Reading side-chain swaps in a minibinder against a C-type lectin domain

The target is a C-type lectin domain-containing protein from the nematode Acrobeloides nanus.

Target sequence: MNGFYFLVISILPIAISQCPSTGRLGPDNHCYAAYNSTGPGMPLDWTNAARYCRKLNGDLASIHDGFVNSFLWDWSKDPTVGDIWIGLYCSTSQTNDTYAWIDKSAYDYKNWVQLQTNCDKFGNACAYMQSQDGKWTTYLMCTFDAKSFICKF

Starting minibinder, 68 residues: MLRVRILSMELSYHEESKLWKIIIYLEFEFGDEVHRSHSSVRAKTRKGVIKEAEEHLERLKAHVEEVN

Predicted complex (target, then binder):
């Protein structure tokens, strides 16, 4: 029976963010990561961006207050990022005639360029944040235009 | 029927990224509804970004025809 004690190096518990190295902790204590227009296989249309975030066990970012909106807007001001897909969408299959967050969180905060009250006449409309003012608008074809995007974890 | 028209285009050069950018301002019509949005393209050269914009608009026209 070996009676030798190995030197034990004490590892201090470090409270660290669960963000990946390219992510940032938001003011809501969620992790956010940007996928800009210059990355490999980027940029993506809204539909493929949503799938990308889901494969990483996140979703396209939902926004529930002005603090998170401003946090994402500051990120969008980076010229390699620019406009960003956010997780707000509408489709012709929705019977409630309203926009919804893809992560199924409440639609309780709005920052549209112009008031959006009904989406059934636009078909598959998908929202992006404008880097110029941090306000939201849509692109009517969710599988066409490619933009940078931010996942929320 | 979905229709799209180009309202204007804006060419700029961004020193920080050293990229040329074109913003394409669009208007979509669907029934009686009108909706405005934009796309953008970037390239390292002025000729390159113009070519990117032309190709983007050709793809947009084809895609709008496909969804109708």
């Amino acid at each position: 029976m070996n009676g030798f004690y190995f030197l034990v190096i004490s590892i201090l518990p470090i409270a660290i963010s669960q963000c990946p190295s390219t992510g940032r902790l938001g003011p809501d204590n969620h992790c956010y990561a940007a996928y800009n227009s210059t990355g490999p296989g980027m940029p993506l249309d809204w539909t493929n961006a949503a799938r990308y975030c889901r494969k990483l066990n996140g979703d396209l970012a939902s926004i529930h207050d002005g603090f998170v909106n401003s946090f994402l807007w500051d990120w969008s001001k980076d010229p390699t990022v620019g406009d960003i897909w956010i997780g707000l969408y509408c489709s012709t299959s929705q019977t409630n005639d309203t926009y919804a967050w893809i992560d199924k969180s409440a639609y309780d905060y709005k920052n549209w360029v112009q008031l959006q009250t009904n989406c059934d006449k636009f078909g598959n409309a998908c929202a992006y944040m404008q880097s110029q003012d941090g306000k939201w608008t849509t692109y009517l074809m969710c599988t066409f235009d490619a933009k940078s995007f931010i996942c929320k974890f | 029927m979905l229709r799209v028209r180009i309202l204007s285009m804006e060419l700029s050069y961004h020193e920080e990224s050293k990229l040329w950018k074109i913003i394409i301002y669009l208007e979509f019509e669907f029934g009686d509804e009108v909706h405005r949005s934009h796309s953008s393209v970037r390239a390292k050269t002025r000729k390159g970004v113009i070519k990117e914009a032309e190709e983007h608009l050709e793809r947009l026209k084809a895609h709008v025809e496909e969804v109708n």

The site on the target includes strand residues Y128, T137, T138 and Y139. The loops around them supply hydrophobic side chains (F122, L140, M141, F144) and charged ones (D83, D120, D145, K147).

All structures and outcomes here are computed rather than measured, with each swap's effect inferred from how a model scores the predicted interface. Each variant is made from the running best and compared with it, and every swap is in the binder.

1. What does E33F, in strand 3, do to the starting design? Prediction: The calculation favors it. Both glutamate and phenylalanine lie against target K121, so the partner is unchanged. The ring may cover the hydrocarbon part of that lysine better than a short, charged side chain can. E33F is carried forward.

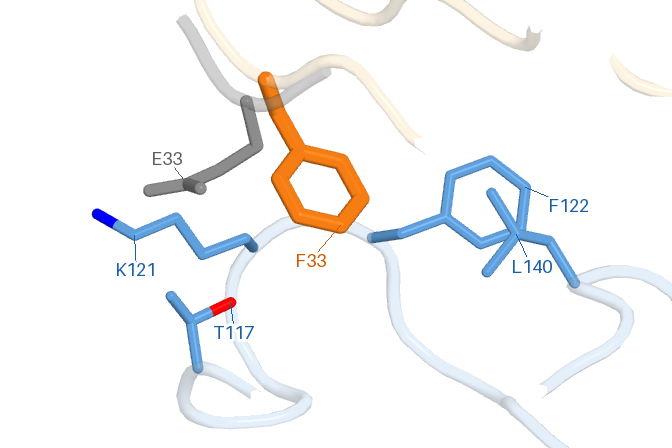
E33F near target K121, F122 and L140, with the old side chain gray, the new one orange and target residues blue. Dashes in these pictures mark polar contacts in a single prediction; the text follows the consensus of the predictions, so the two can differ.

2. How do E29S and F30Y, neighbors in strand 2, fare together? Prediction: The score is about level, and neither is kept. Position 29 makes no lasting contact with the target as either residue. Binder F30 rests on target K121 and F122, whereas tyrosine only grazes K121, a loss that seems to cost little in this pairing.

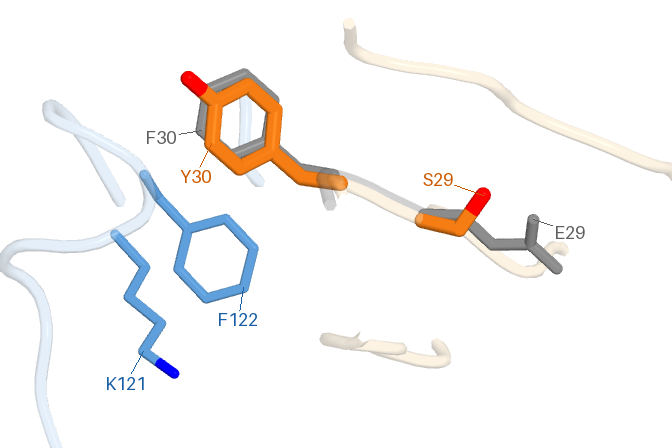
F30Y and E29S, shown with target K121 and F122.

3. What follows from H14R in strand 1, L19I in strand 2 and F33Y in strand 3? Prediction: The calculation has no real preference, so the running best stands. Arginine meets target P79 as histidine does, and position 19 loses a faint touch on target T38. Tyrosine at 33 reaches target N118 and F122 as well as K121, but the wider footprint brings the variant no net gain.

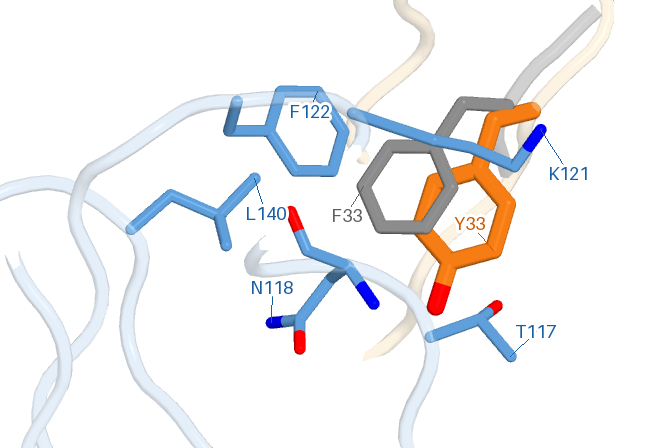
F33Y beside target N118, K121 and F122.

4. How does the design respond to F28Q in strand 2 with H56F in the helix? Prediction: This variant is inferior by the score and is set aside. Binder F28 lies across target Y139, L140 and M141. Glutamine gives up Y139 but forms a hydrogen bond to the L140 backbone. Position 56 stays against target F144, while other contacts shift, including binder V64 leaving target M141. Either swap could be responsible.

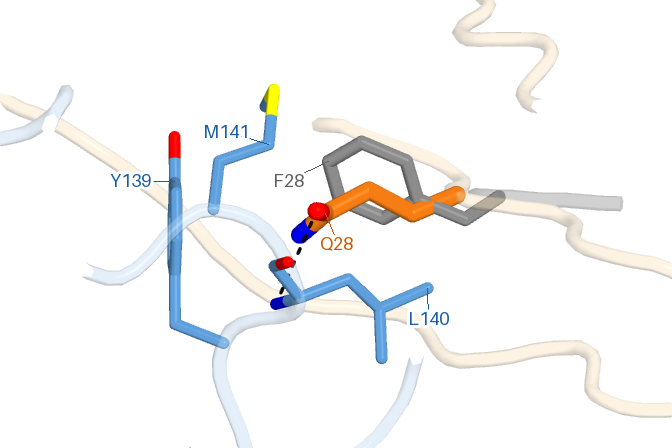
F28Q with target Y139, L140 and M141.

5. And what does F28Q do alone? Prediction: It is disfavored by the calculation, and F28 stays. Glutamine touches target Y139 and L140 and again bonds to the L140 backbone, but it loses target M141. That methionine also parts from binder V64 and meets binder L2 and L60 instead. In this setting, the hydrogen bond apparently fails to repay the loss of a broad ring on a hydrophobic patch.

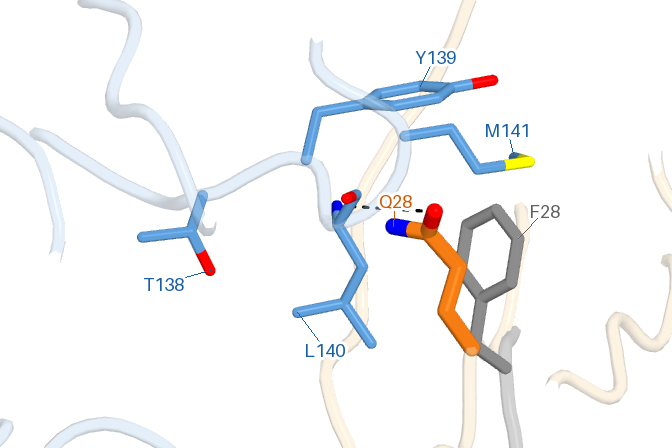
F28Q alongside the target stretch from T138 to M141.

6. What is the effect of R36H in a loop, H38L in strand 4 and V67M in the helix? Prediction: The variant is far inferior by the score and is dropped. In the running best, H38 lies against target D83, Y128 and Q130, hydrogen-bonds to D83 and Y128, and makes backbone bonds to target Y128 and K147. Binder R36 and V67 merely brush target T137 and M141, respectively. The variant cannot be placed reliably on the target. Leucine beside a charged aspartate is a plausible cause, though it is not isolated here.

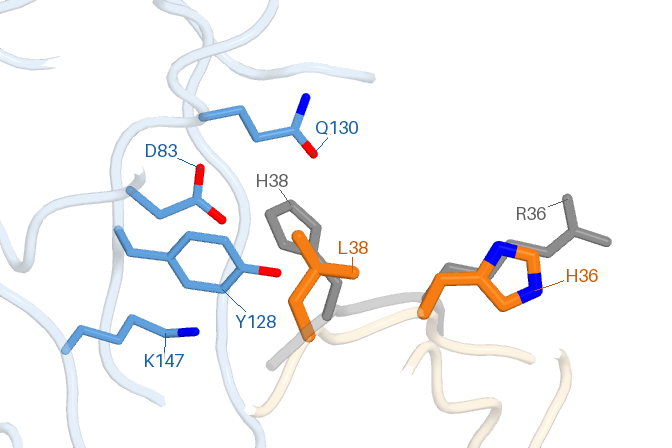
H38L and R36H, with target D83, Y128, Q130 and K147.

7. How does the single swap H38F compare with the running best? Prediction: The calculation strongly disfavors it, so it is not kept. No dependable binding arrangement emerges, and this time position 38 alone is responsible. Phenylalanine is larger than histidine and has no ring nitrogens for bonding to target D83 and Y128, which suggests that nonpolar bulk suits this polar spot poorly.

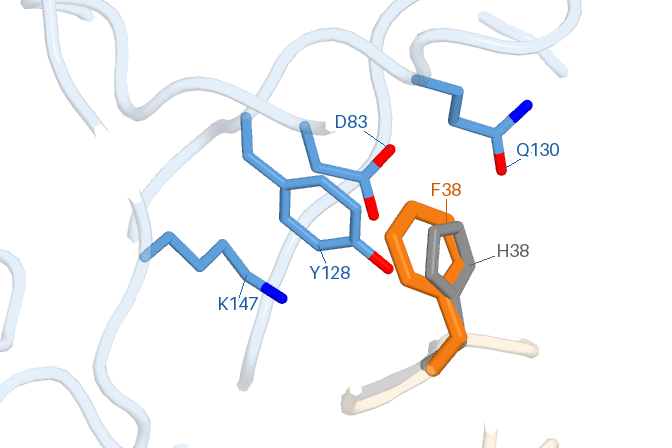
H38F laid onto the earlier design's pose, near target D83, Y128, Q130 and K147.

8. What happens with H38Y plus S37H in the adjoining loop? Prediction: The pair falls far below the running best and is discarded. Binder S37 normally nestles against target Y128 and Y139 and bonds to the target T138 backbone. The new complex is too uncertain for its contacts to be read. Both swaps add bulk, so crowding is a reasonable guess, and tyrosine's hydroxyl is not enough to save this combination.

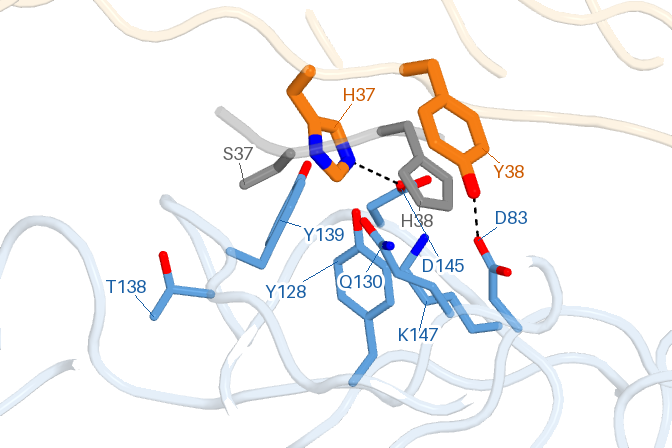
H38Y and S37H amid target D83, Y128, T138 and Y139.

9. Where does H38S, paired with E29S, leave the design? Prediction: It is superior by the score, and both swaps join the running best. Serine at 38 gives up histidine's side-chain contacts with target D83, Y128 and Q130 but keeps the backbone bonds to target Y128 and K147. Position 29 still has no steady partner. A small side chain may let the strand settle more easily, but no new contact explains the gain, and neither swap is tested alone.

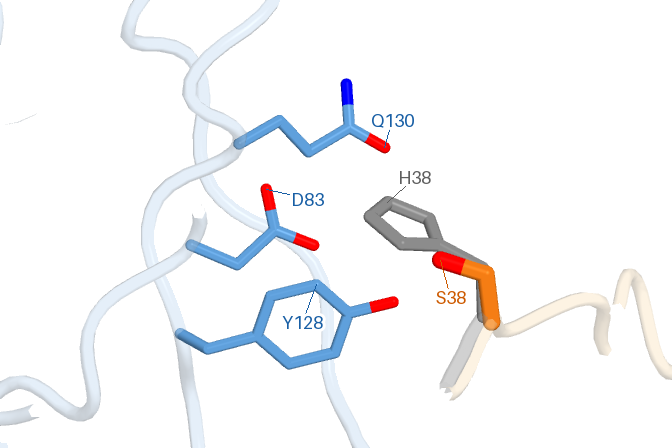
H38S next to target D83, Y128 and Q130.

10. What comes of S37P in the loop together with H56F in the helix? Prediction: The combination is heavily disfavored and is not adopted. Proline keeps target Y139 and adds target Y128, but forfeits serine's bond to the target T138 backbone. Position 56 remains on target F144. Elsewhere, binder H35 gains T138, binder L26 loses Y139, and binder V64 loses target M141. These shifts hint at a changed fit without showing which swap causes so large a drop.

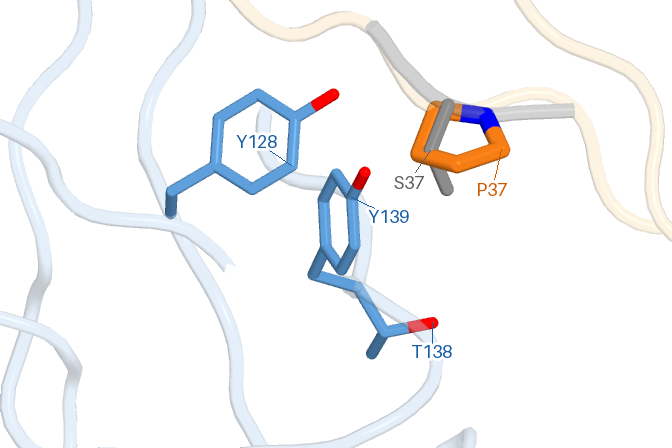
S37P with target Y128, T138 and Y139.

11. How is S39Y, in strand 4, judged? Prediction: By the score it is far inferior, and S39 stays. The serine hydrogen-bonds to target Y139 and D145, while the tyrosine variant finds no trustworthy position on the target. Both side chains carry a hydroxyl, but tyrosine holds it at the end of a large ring, probably too far out to make the same bonds.

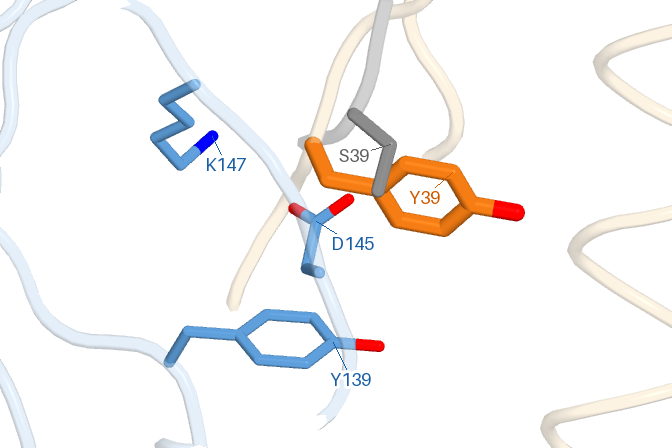
S39Y near target Y139, D145 and K147.

12. What results from F33V in strand 3 and S38A in strand 4? Prediction: The calculation disfavors the pair, leaving the running best unchanged. Binder F33 now touches target K121 and F122, and the shorter valine holds neither. Alanine at 38 preserves the backbone bonds to target Y128 and K147. Binder R36 gains a backbone bond to target T137, but binder E16 comes close to the like-charged target D78. Lost ring contact and charge repulsion may both contribute, and a cost from S38A cannot be excluded.

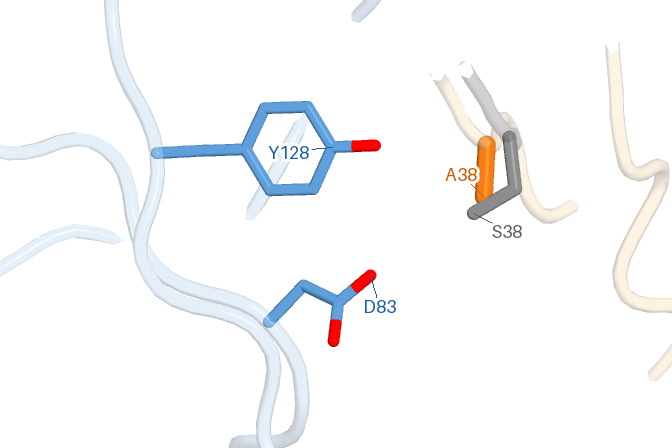
S38A beside target D83 and Y128.

13. How do F28Q and F30Y in strand 2 fare with S37P in the loop? Prediction: The calculation strongly favors this variant, and all three swaps are carried forward. Glutamine keeps target Y139 and L140, trading target M141 for a bond to the L140 backbone. Tyrosine at 30 keeps target F122 and adds target D120. Proline loses the bond to target T138 but rests on target Y128 as well as Y139. Binder H35 exchanges its hydrogen bonding to T138 for simple contact, binder L2 gains L140, and binder F33 gains target C119. Each swap has appeared in a level or inferior variant, so their value seems to depend on one another or on the changed background.

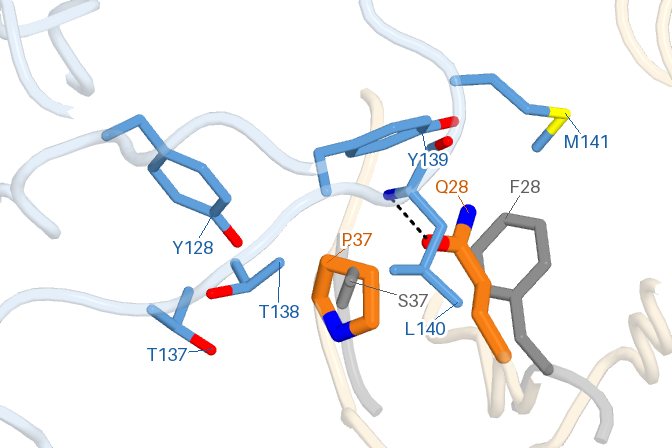
F28Q and S37P with target Y128 and the stretch from T137 to M141.

14. What does the loop swap P37H do? Prediction: It is far inferior by the score, so proline remains. Proline's compact ring lies against target Y128 and Y139, whereas histidine leaves the binder's placement unresolved. Histidine at 37 also accompanies the collapse of variant 8, suggesting that there is little room here. Losing proline's restraint on the loop may add to the cost.

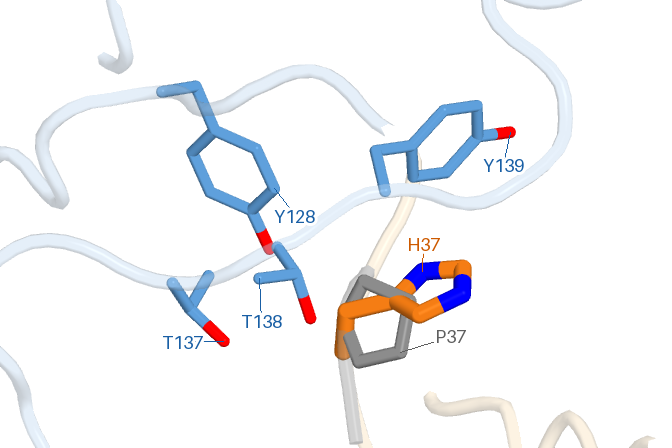
P37H near target Y128, T137, T138 and Y139.

15. How does Q28M, in strand 2, compare? Prediction: Methionine is disfavored, and glutamine is retained. Both lie against target Y139 and L140, but methionine lacks the amide that bonds to the L140 backbone. Target M141 also switches from binder L60 to V64. Since the two side chains are similar in length, the hydrogen bond appears to be worth having in this background.

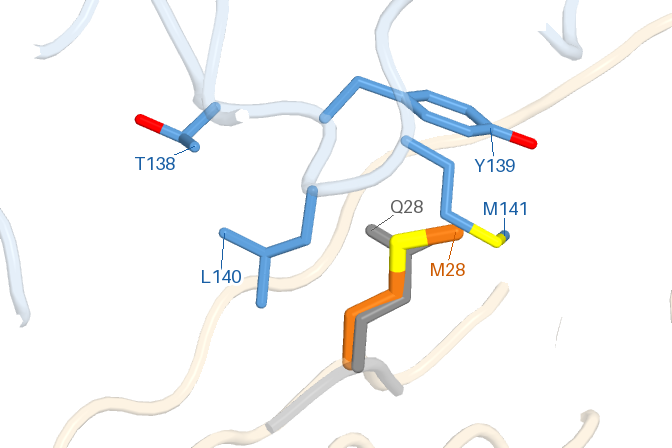
Q28M with target T138, Y139, L140 and M141.

16. What if Q28M comes with the helix swaps R59M and H63I? Prediction: The calculation strongly disfavors the set, and none is kept. In the running best, R59 and H63 lean on target F144, H63 also meets target M141, and Q28 bonds to the target L140 backbone. The variant has no reliable docked structure. Because Q28M alone keeps one, the helix swaps probably add to the damage, although both offer hydrophobic side chains to a hydrophobic patch.

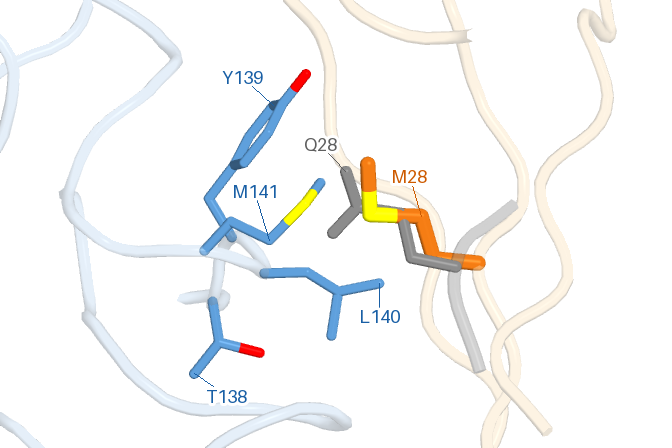
Q28M facing the target segment from T138 to M141.

17. How does strand 4 take S38K and S39K? Prediction: This variant is far inferior by the score and is not adopted. Binder S38 makes backbone bonds to target Y128 and K147, and S39 bonds to target Y139 and D145. With the lysines, the model cannot settle on a complex. Target D83 and D145 might seem to invite positive charge, but the long side chains may not fit, and K147 may repel them.

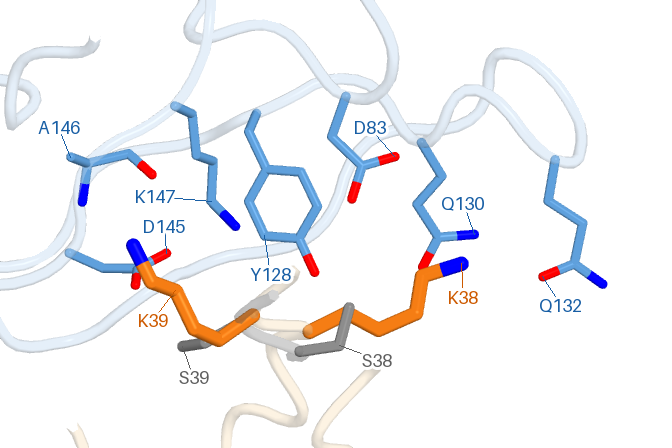
S38K and S39K laid onto the earlier design's pose, near target D83, Y128, D145 and K147.

The overall best is variant 13, which carries F28Q, E29S, F30Y, E33F, S37P and H38S. It is far superior to the start by the score, and its interface is predicted with confidence.

Final sequence: MLRVRILSMELSYHEESKLWKIIIYLEQSYGDFVHRPSSSVRAKTRKGVIKEAEEHLERLKAHVEEVN

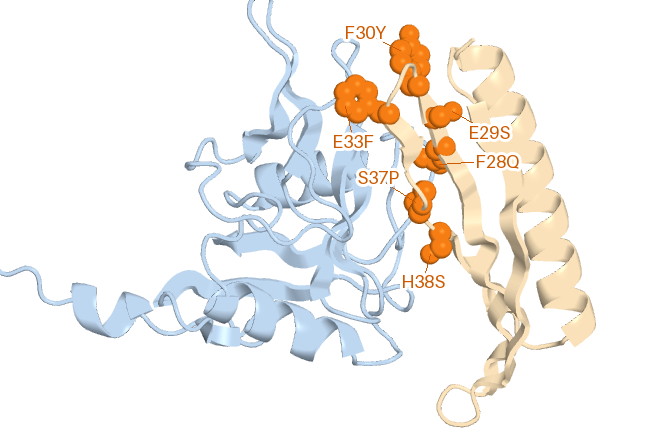
The whole final complex, with the target pale blue, the binder pale orange and the side chains that differ from the start as orange spheres.

Against this target, the predictions favor compact residues at binder positions 37 to 39: proline against target Y128 and Y139, a serine whose backbone bonds to target Y128 and K147, and a serine bonding to target Y139 and D145. They favor an aromatic ring at 33 which, with binder Y30, covers the target loop from N118 to F122. At 28 they prefer glutamine bonded to the target L140 backbone, but Q28, Y30 and P37 show their benefit only as a set. Binder L2, L26 and H35 add contact along target T138 to M141, while H56, R59, L60 and H63 in the helix surround target F144, with the last two also meeting M141.

The predictions argue against histidine at 37, phenylalanine at 38, tyrosine at 39 and methionine in place of Q28. With less certainty, because these swaps come only in combinations, they also disfavor leucine, tyrosine or lysine at 38, lysine at 39, valine at 33, and more hydrophobic replacements at 56, 59 and 63.